# A nanobody interface with Cas2

The target was the CRISPR-associated endoribonuclease Cas2 from Candidatus Saccharibacteria: MRMIIFFDLPMTNANERKTYATFRKRLTQEGFVMMQQSVYTKLVLNSTNEKSTHDRIKKIIPENGIVQLLTVTENQFASMEYLAGKYDELSIQNTDRTVIL

The starting binder was a nanobody (VHH) of 125 residues: QVQLQESGGGLVQAGGSLRLSCTTSGFTSNTMLISWFRQAPGEEREFVGAIRWISGRTDYADSVKGRFTISRDNAKNTFYLQMNSLKTEDTAVYYCAALVSNPAVVSDDYFTYYWGQGTQVTVSS

Here is the predicted structure of the unmutated complex.
Amino acid sequence: MRMIIFFDLPMTNANERKTYATFRKRLTQEGFVMMQQSVYTKLVLNSTNEKSTHDRIKKIIPENGIVQLLTVTENQFASMEYLAGKYDELSIQNTDRTVIL
Amino acid sequence: QVQLQESGGGLVQAGGSLRLSCTTSGFTSNTMLISWFRQAPGEEREFVGAIRWISGRTDYADSVKGRFTISRDNAKNTFYLQMNSLKTEDTAVYYCAALVSNPAVVSDDYFTYYWGQGTQVTVSS
Repeated sequence: MRMIIFFDLPMTNANERKTYATFRKRLTQEGFVMMQQSVYTKLVLNSTNEKSTHDRIKKIIPENGIVQLLTVTENQFASMEYLAGKYDELSIQNTDRTVIL
Repeated sequence: QVQLQESGGGLVQAGGSLRLSCTTSGFTSNTMLISWFRQAPGEEREFVGAIRWISGRTDYADSVKGRFTISRDNAKNTFYLQMNSLKTEDTAVYYCAALVSNPAVVSDDYFTYYWGQGTQVTVSS
């Protein structure tokens, strides 16, 4: 199973940027990795691991902004279609073409 | 490294309009937003507005809402600040800045601003 977190947090002032960075730090401590800007994913072994991860994430949700969680099967995640552009570990540092805008 | 250069500043009469440009280079996938700030003599730097790099969503300070508009031209790597209905209190040095993240950092240094040199806007009555 794959957990996917999408977030849209404010970042225009120093307090908002600190909250953003803290939430991102807590996601990485939970084993989430960046798929793309503000989209993080974690492989979970079973529904017990998913639920315990979910419960810990609920405790760290920032007060302002949008945070969404979707859990999919590994087959569903592997079926993700890149309709325009693509990200992988090698192309994160080569971003001269970003079609997702 | 990210580089920014403002242009289009000058002298304008109150009620007039001016468009500032911010030409940008050296961007990475870690660019979060482009912001406009301004600073009048003897005052602290003030947030004017921002545009999100990916989504293009804009946010504005209350003092400029409805008068100022941020836009981008992806083909030219250029961001614009359209300033309408200018007031004498809009007189300042205007800066564009890029907010960039560092995914290798898990501390308070996750975000960094890179600043342009600024352009003077003077609004006369």

The site on Cas2 combined helical residues (R17, K18, Y20, A21, R24, K25, T28), strand residues including D8 and M34, and the loop residues L9 to T12 and Q37. The nanobody's CDR3 lay along the basic helical face, CDR1 reached target M11 and Q37, and CDR2 faced the acidic target D8. Numbering runs sequentially along each chain and follows no antibody scheme.

All structures and binding outcomes here were predicted in silico, not measured. Each mutant was made from the best design so far and compared with it.

## CDR3 along the helical face

The CDR3 mutation Y110->M made predicted binding stronger and was kept. Methionine lay against target Y20, A21 and R24, as tyrosine had, so its flexible chain may simply have fitted that surface better. CDR2 also adjusted: binder S55 gained a hydrogen bond to target D8, binder D59 met target T12, and binder R52 traded its contacts with target L9 and M11 for one with P10.

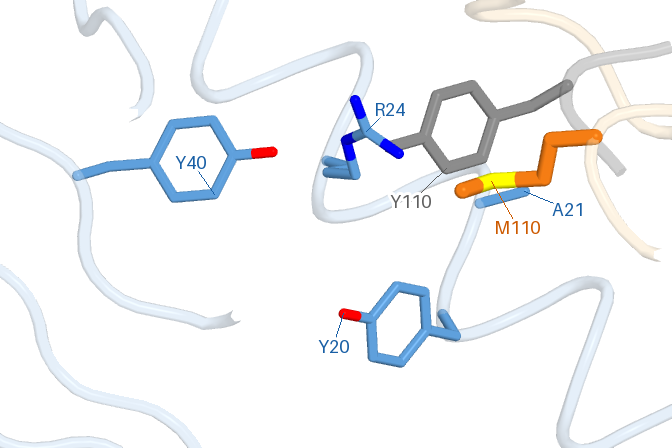
Y110->M beside target Y20, A21 and R24, with the old side chain gray, the new one orange and target residues blue. Only one of the repeated predictions is pictured each time, with dashes for its possible hydrogen bonds; the description keeps to bonds found in a majority of the models.

Predicted affinity increased with V106->L, also in CDR3, and this mutation was carried forward. Valine had only grazed target A21 and K25, while leucine brushed R24 and T28 as well. The extra reach may have helped, although all these contacts remained light.

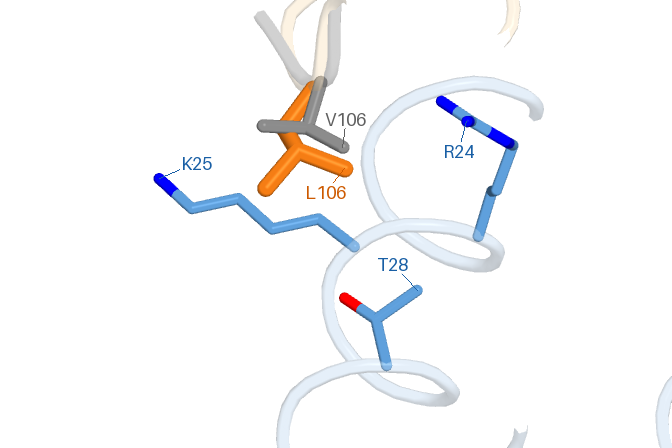
V106->L near target R24, K25 and T28.

Together, V105->E and L106->S had a negative predicted effect and were dropped. Binder position 105 kept its hydrogen bond to target R24, which came from the backbone and needed no particular side chain. The short serine lost the light contacts with target A21 and T28. That loss may have mattered, but the pair did not separate it from the effect of the glutamate.

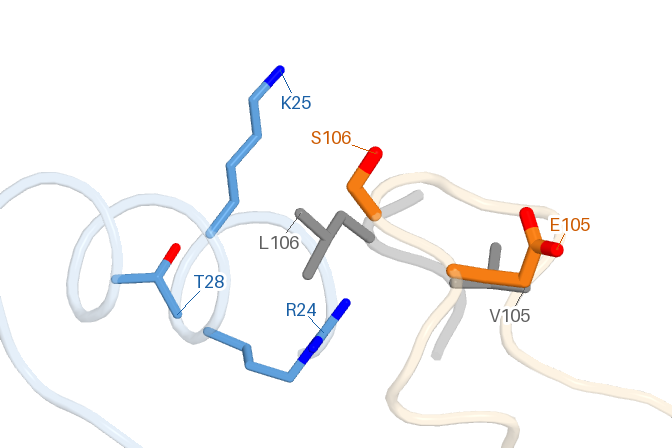
V105->E and L106->S with target R24, K25 and T28.

L106->D left predicted binding about the same, so leucine stayed. Aspartate exchanged leucine's scattered, glancing contacts for closer packing against target K25. A carboxylate near a lysine may have made up for the lost hydrophobic reach, suggesting that different chemistries could serve at this position.

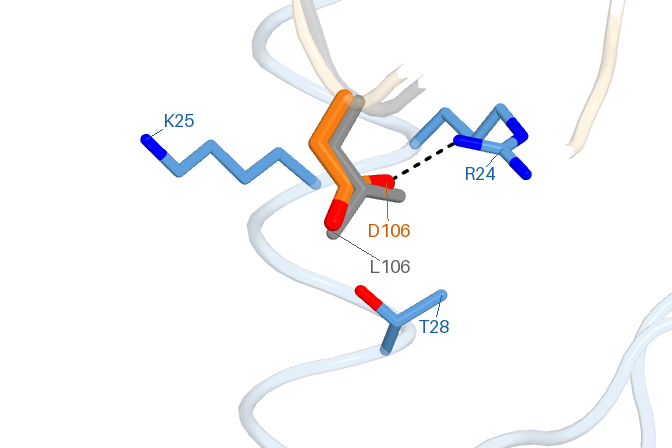
L106->D alongside target R24, K25 and T28.

## Polar positions around the site

The CDR2 pair S55->D and D59->T weakened predicted binding and was not kept. Binder S55 had hydrogen-bonded to target D8, and aspartate instead put a negative charge beside that acid, a plausible source of repulsion. Threonine at 59 still rested on target T12. Elsewhere, binder L33 gained contact with target T12, while binder R52 and F111 lost target P10 and M11, respectively. Neither mutation was tested alone.

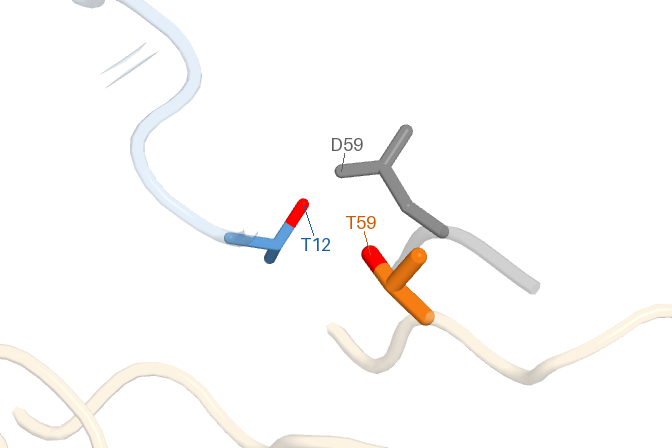
D59->T next to target T12.

With D108->N in CDR3, predicted affinity decreased, and aspartate was retained. Both side chains lay against target K18. Asparagine is nearly the same size as aspartate but neutral, so the likely cost was lost attraction to the basic helical face. A contact can persist geometrically while its electrostatics change.

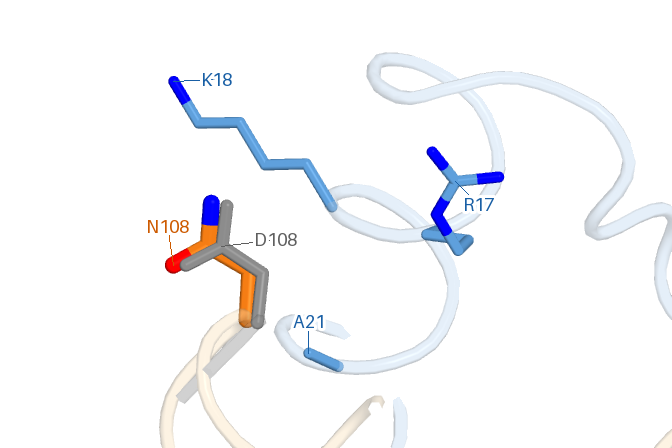
D108->N near target R17, K18 and A21.

Combining S29->D in CDR1 with V105->A in CDR3 gave weaker predicted binding, and both were set aside. Binder position 29 skimmed target Q37 before and after, with aspartate also brushing target I100. Alanine preserved the backbone hydrogen bond to target R24. These small contact changes did not explain the result.

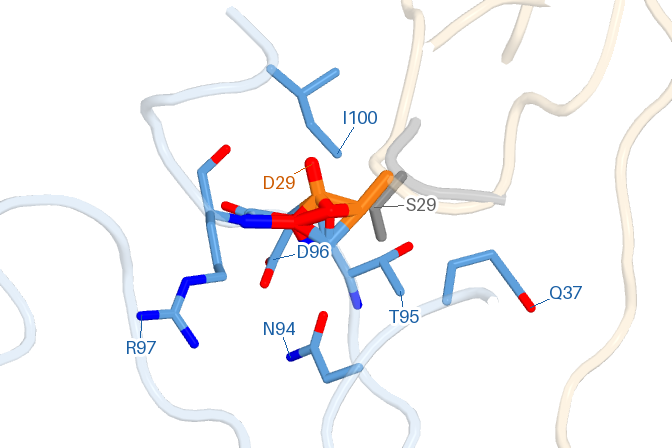
S29->D with target Q37, I100 and nearby residues.

## The patch around target M11 and Y20

The predicted effect of M32->F in CDR1 was negative, so methionine stayed. Phenylalanine touched the same target residues, M11, Y20 and Q37. The contacts alone gave no reason for the decline, though a rigid ring may have fitted this space less comfortably than a flexible chain.

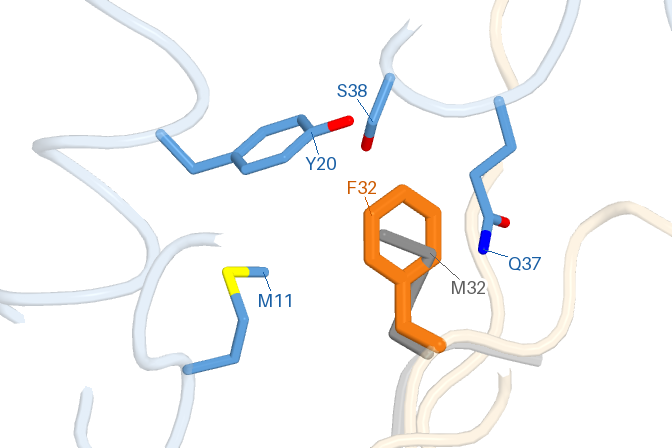
M32->F among target M11, Y20 and Q37.

M32->K also lowered predicted affinity and was discarded. Lysine remained against target M11 and formed hydrogen bonds to Y20 and Q37, while binder L33 and L106 gained packing with target T12 and K25, respectively. The new bonds may not have repaid the cost of moving a charge out of water into a partly nonpolar site. Taken with the phenylalanine mutant, this suggested a preference for a side chain both flexible and uncharged.

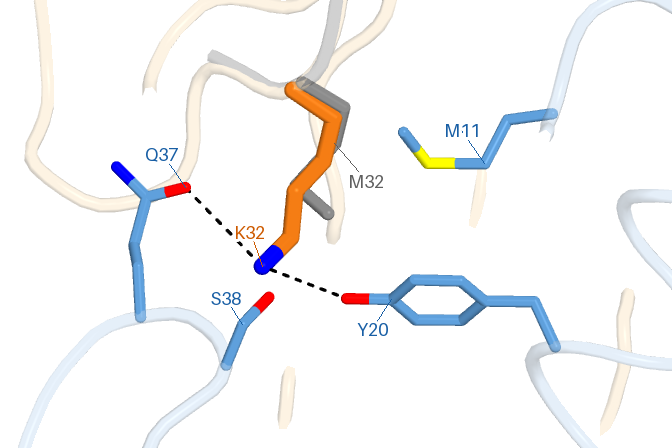
M32->K among target M11, Y20 and Q37.

F111->L in CDR3 made predicted binding far weaker, and phenylalanine was retained. Its ring had lain against target M11, R17 and Y20, spanning loop and helix. The mutant could not be placed reliably on the target, so its contacts were unknown. Leucine is hydrophobic too, which suggested that the size or flat shape of the ring mattered.

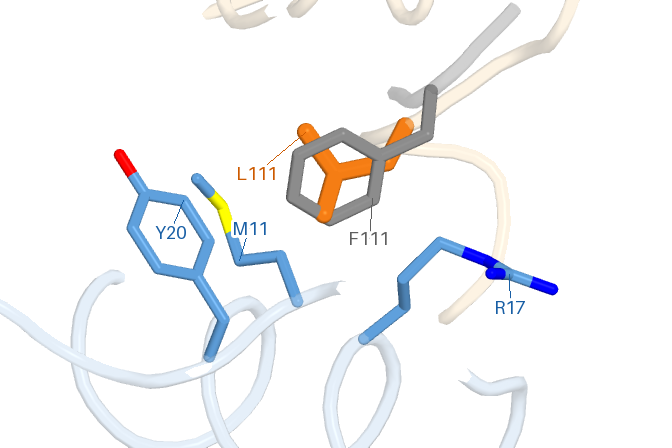
F111->L with target M11, R17 and Y20.

The double mutant L33->Q in CDR1 and D108->E in CDR3 increased predicted affinity and became the best design so far. Glutamine kept leucine's contact with target M11 and added a hydrogen bond to that residue's backbone, which a leucine side chain cannot make. Glutamate stayed against target K18, carrying the same charge on a longer arm. Binder Y113 also gained a hydrogen bond to target R17, and binder L106 settled against target K25. Either mutation, or both, could have supplied the benefit.

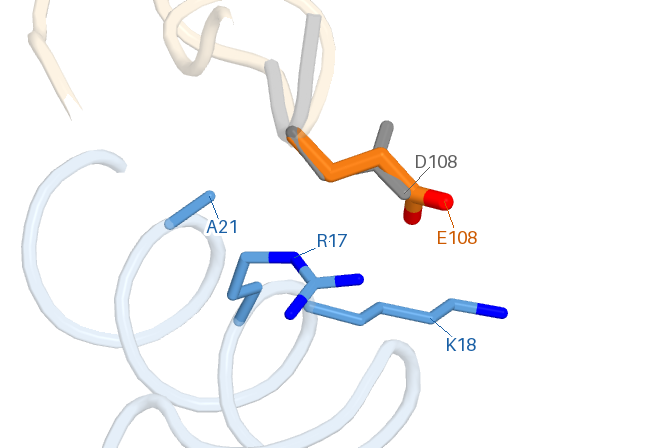
D108->E near target R17, K18 and A21.

S55->H in CDR2 together with F111->V in CDR3 had a strongly negative predicted effect, and neither was kept. Serine had hydrogen-bonded to target D8 and phenylalanine had covered target M11, R17 and Y20, but the mutant gave no trustworthy arrangement to compare. Given the result of F111->L, losing the ring could have been enough, although histidine may have contributed.

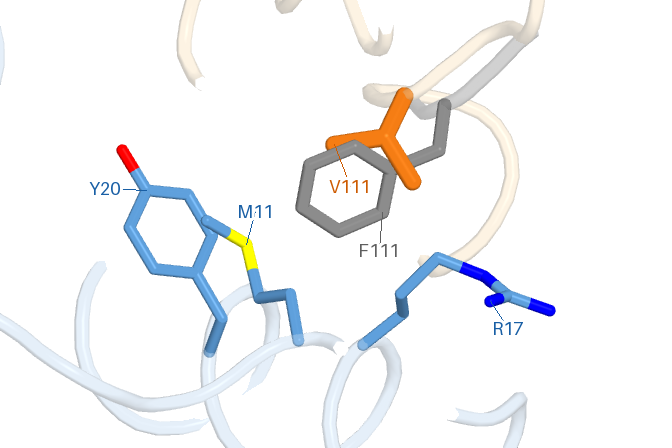
F111->V with target M11, R17 and Y20.

## CDR3 at target R17 and K18

Predicted binding was weaker with E108->L and Y113->N, so this CDR3 pair was dropped. Leucine contacted target R17 and K18 but offered no opposite charge, and the shorter asparagine lost tyrosine's hydrogen bond to R17. Hydrogen bonds to target Q37 moved from binder S29 and T31 to N30 and S101, and binder L106 loosened from target K25. The result fitted a preference for an acid at 108 without isolating it.

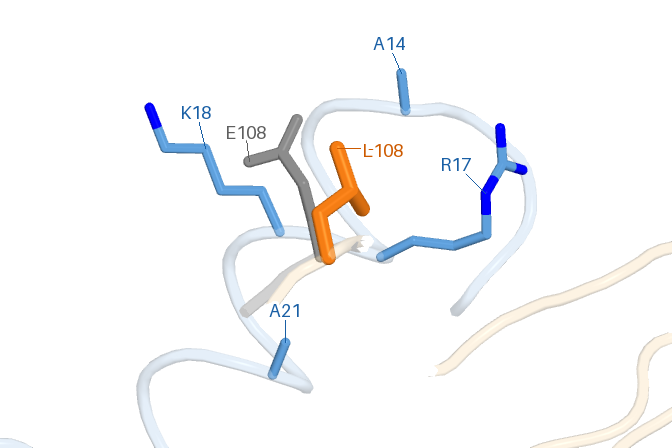
E108->L beside target A14, R17, K18 and A21.

## CDR1 and CDR2 along target D8 to T12

R52->H in CDR2 sharply decreased predicted affinity, and arginine stayed. It had lain against target D8 and P10 and formed a salt bridge with D8, whereas histidine only grazed target D8 and M11. Being shorter and mostly neutral, histidine probably could not replace that charge pair. At target Q37, hydrogen bonds from binder N30 and S101 appeared and the one from T31 was lost.

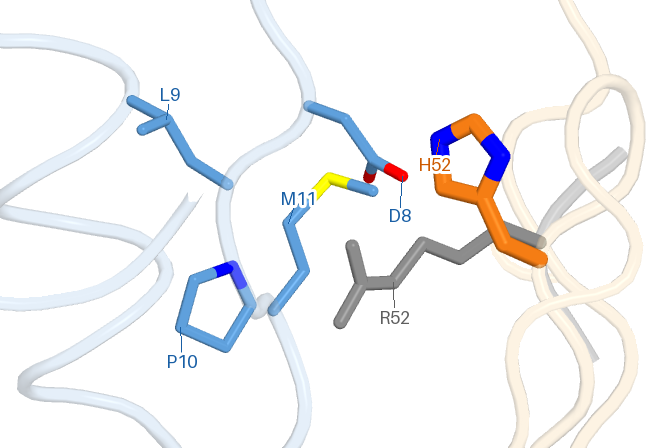
R52->H beside target D8, L9, P10 and M11.

For Q33->W in CDR1, predicted binding was much weaker, so glutamine remained. Tryptophan lay on target M11 and T12 but lacked the hydrogen bond to the M11 backbone. Binder R52 also lost target P10, and binder S55 lost its bond to target D8. Since leucine had also lacked the backbone bond, the large decline may partly have reflected a bulky ring disturbing CDR2.

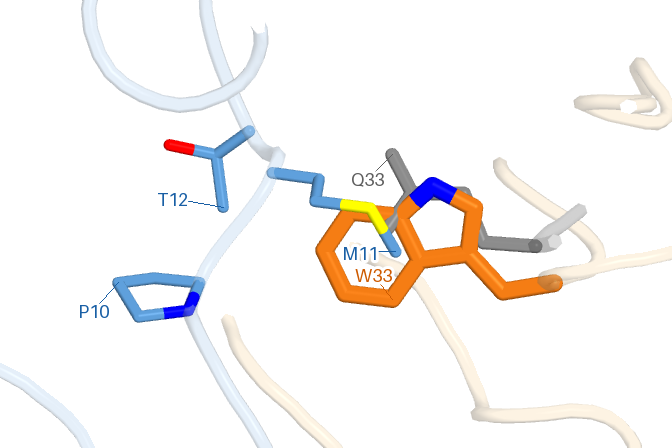
Q33->W next to target P10, M11 and T12.

Pairing N30->S in CDR1 with D59->L in CDR2 produced a large decrease in predicted affinity, and the pair was rejected. Locally little changed: position 30 still brushed target Q37, and 59 still met target T12. The nanobody as a whole shifted, however. Binder Q33 lost its hold on target M11, and binder R52 lost packing with target D8 while gaining a hydrogen bond to the target L9 backbone. The shift may explain the outcome, but it could not be assigned to either mutation.

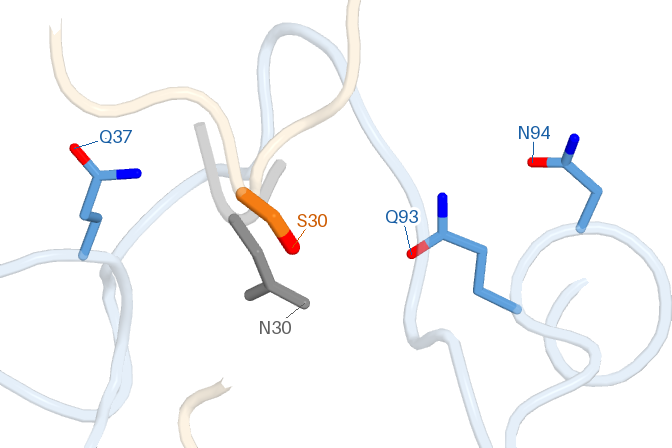
N30->S near target Q37, Q93 and N94.

## The whole interface

The best design overall carried L33->Q, V106->L, D108->E and Y110->M, and its predicted binding was far stronger than that of the start, with a confidently modelled interface.

Its sequence was: QVQLQESGGGLVQAGGSLRLSCTTSGFTSNTMQISWFRQAPGEEREFVGAIRWISGRTDYADSVKGRFTISRDNAKNTFYLQMNSLKTEDTAVYYCAALVSNPAVLSEDMFTYYWGQGTQVTVSS

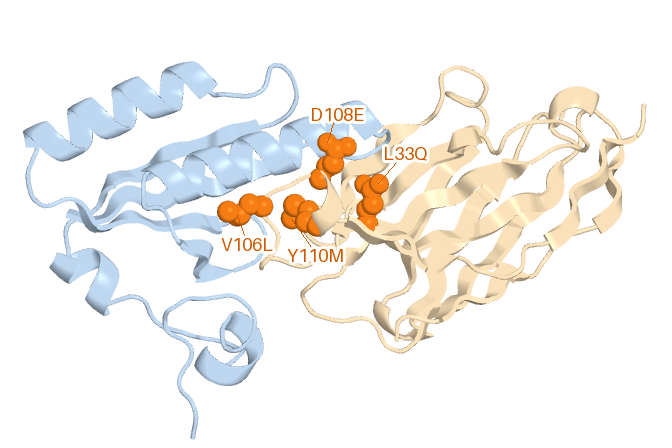
The final complex, with Cas2 pale blue, the nanobody pale orange and side chains that differ from the start as orange spheres.

The predictions favored a binder that covered target M11 and Y20 with an aromatic F111 and a flexible, uncharged M32, flanked by methionine at 110. At target D8 they favored the long, positive R52, accompanied by a salt bridge from binder R57 and a hydrogen bond from S55. Along the basic helical face they favored an acid at binder 108 and leucine or aspartate at 106, while the CDR3 backbone held target R24. Glutamine at 33, bonded to the target M11 backbone, was favored in combination with E108.

The predictions argued against shrinking binder F111 or R52, placing a bulky ring at 32 or 33, putting a positive charge at 32, or neutralizing 108. Less certainly, because the evidence came from paired mutations, they also disfavored an acid at 55 beside target D8 and the replacement of binder D59 or Y113.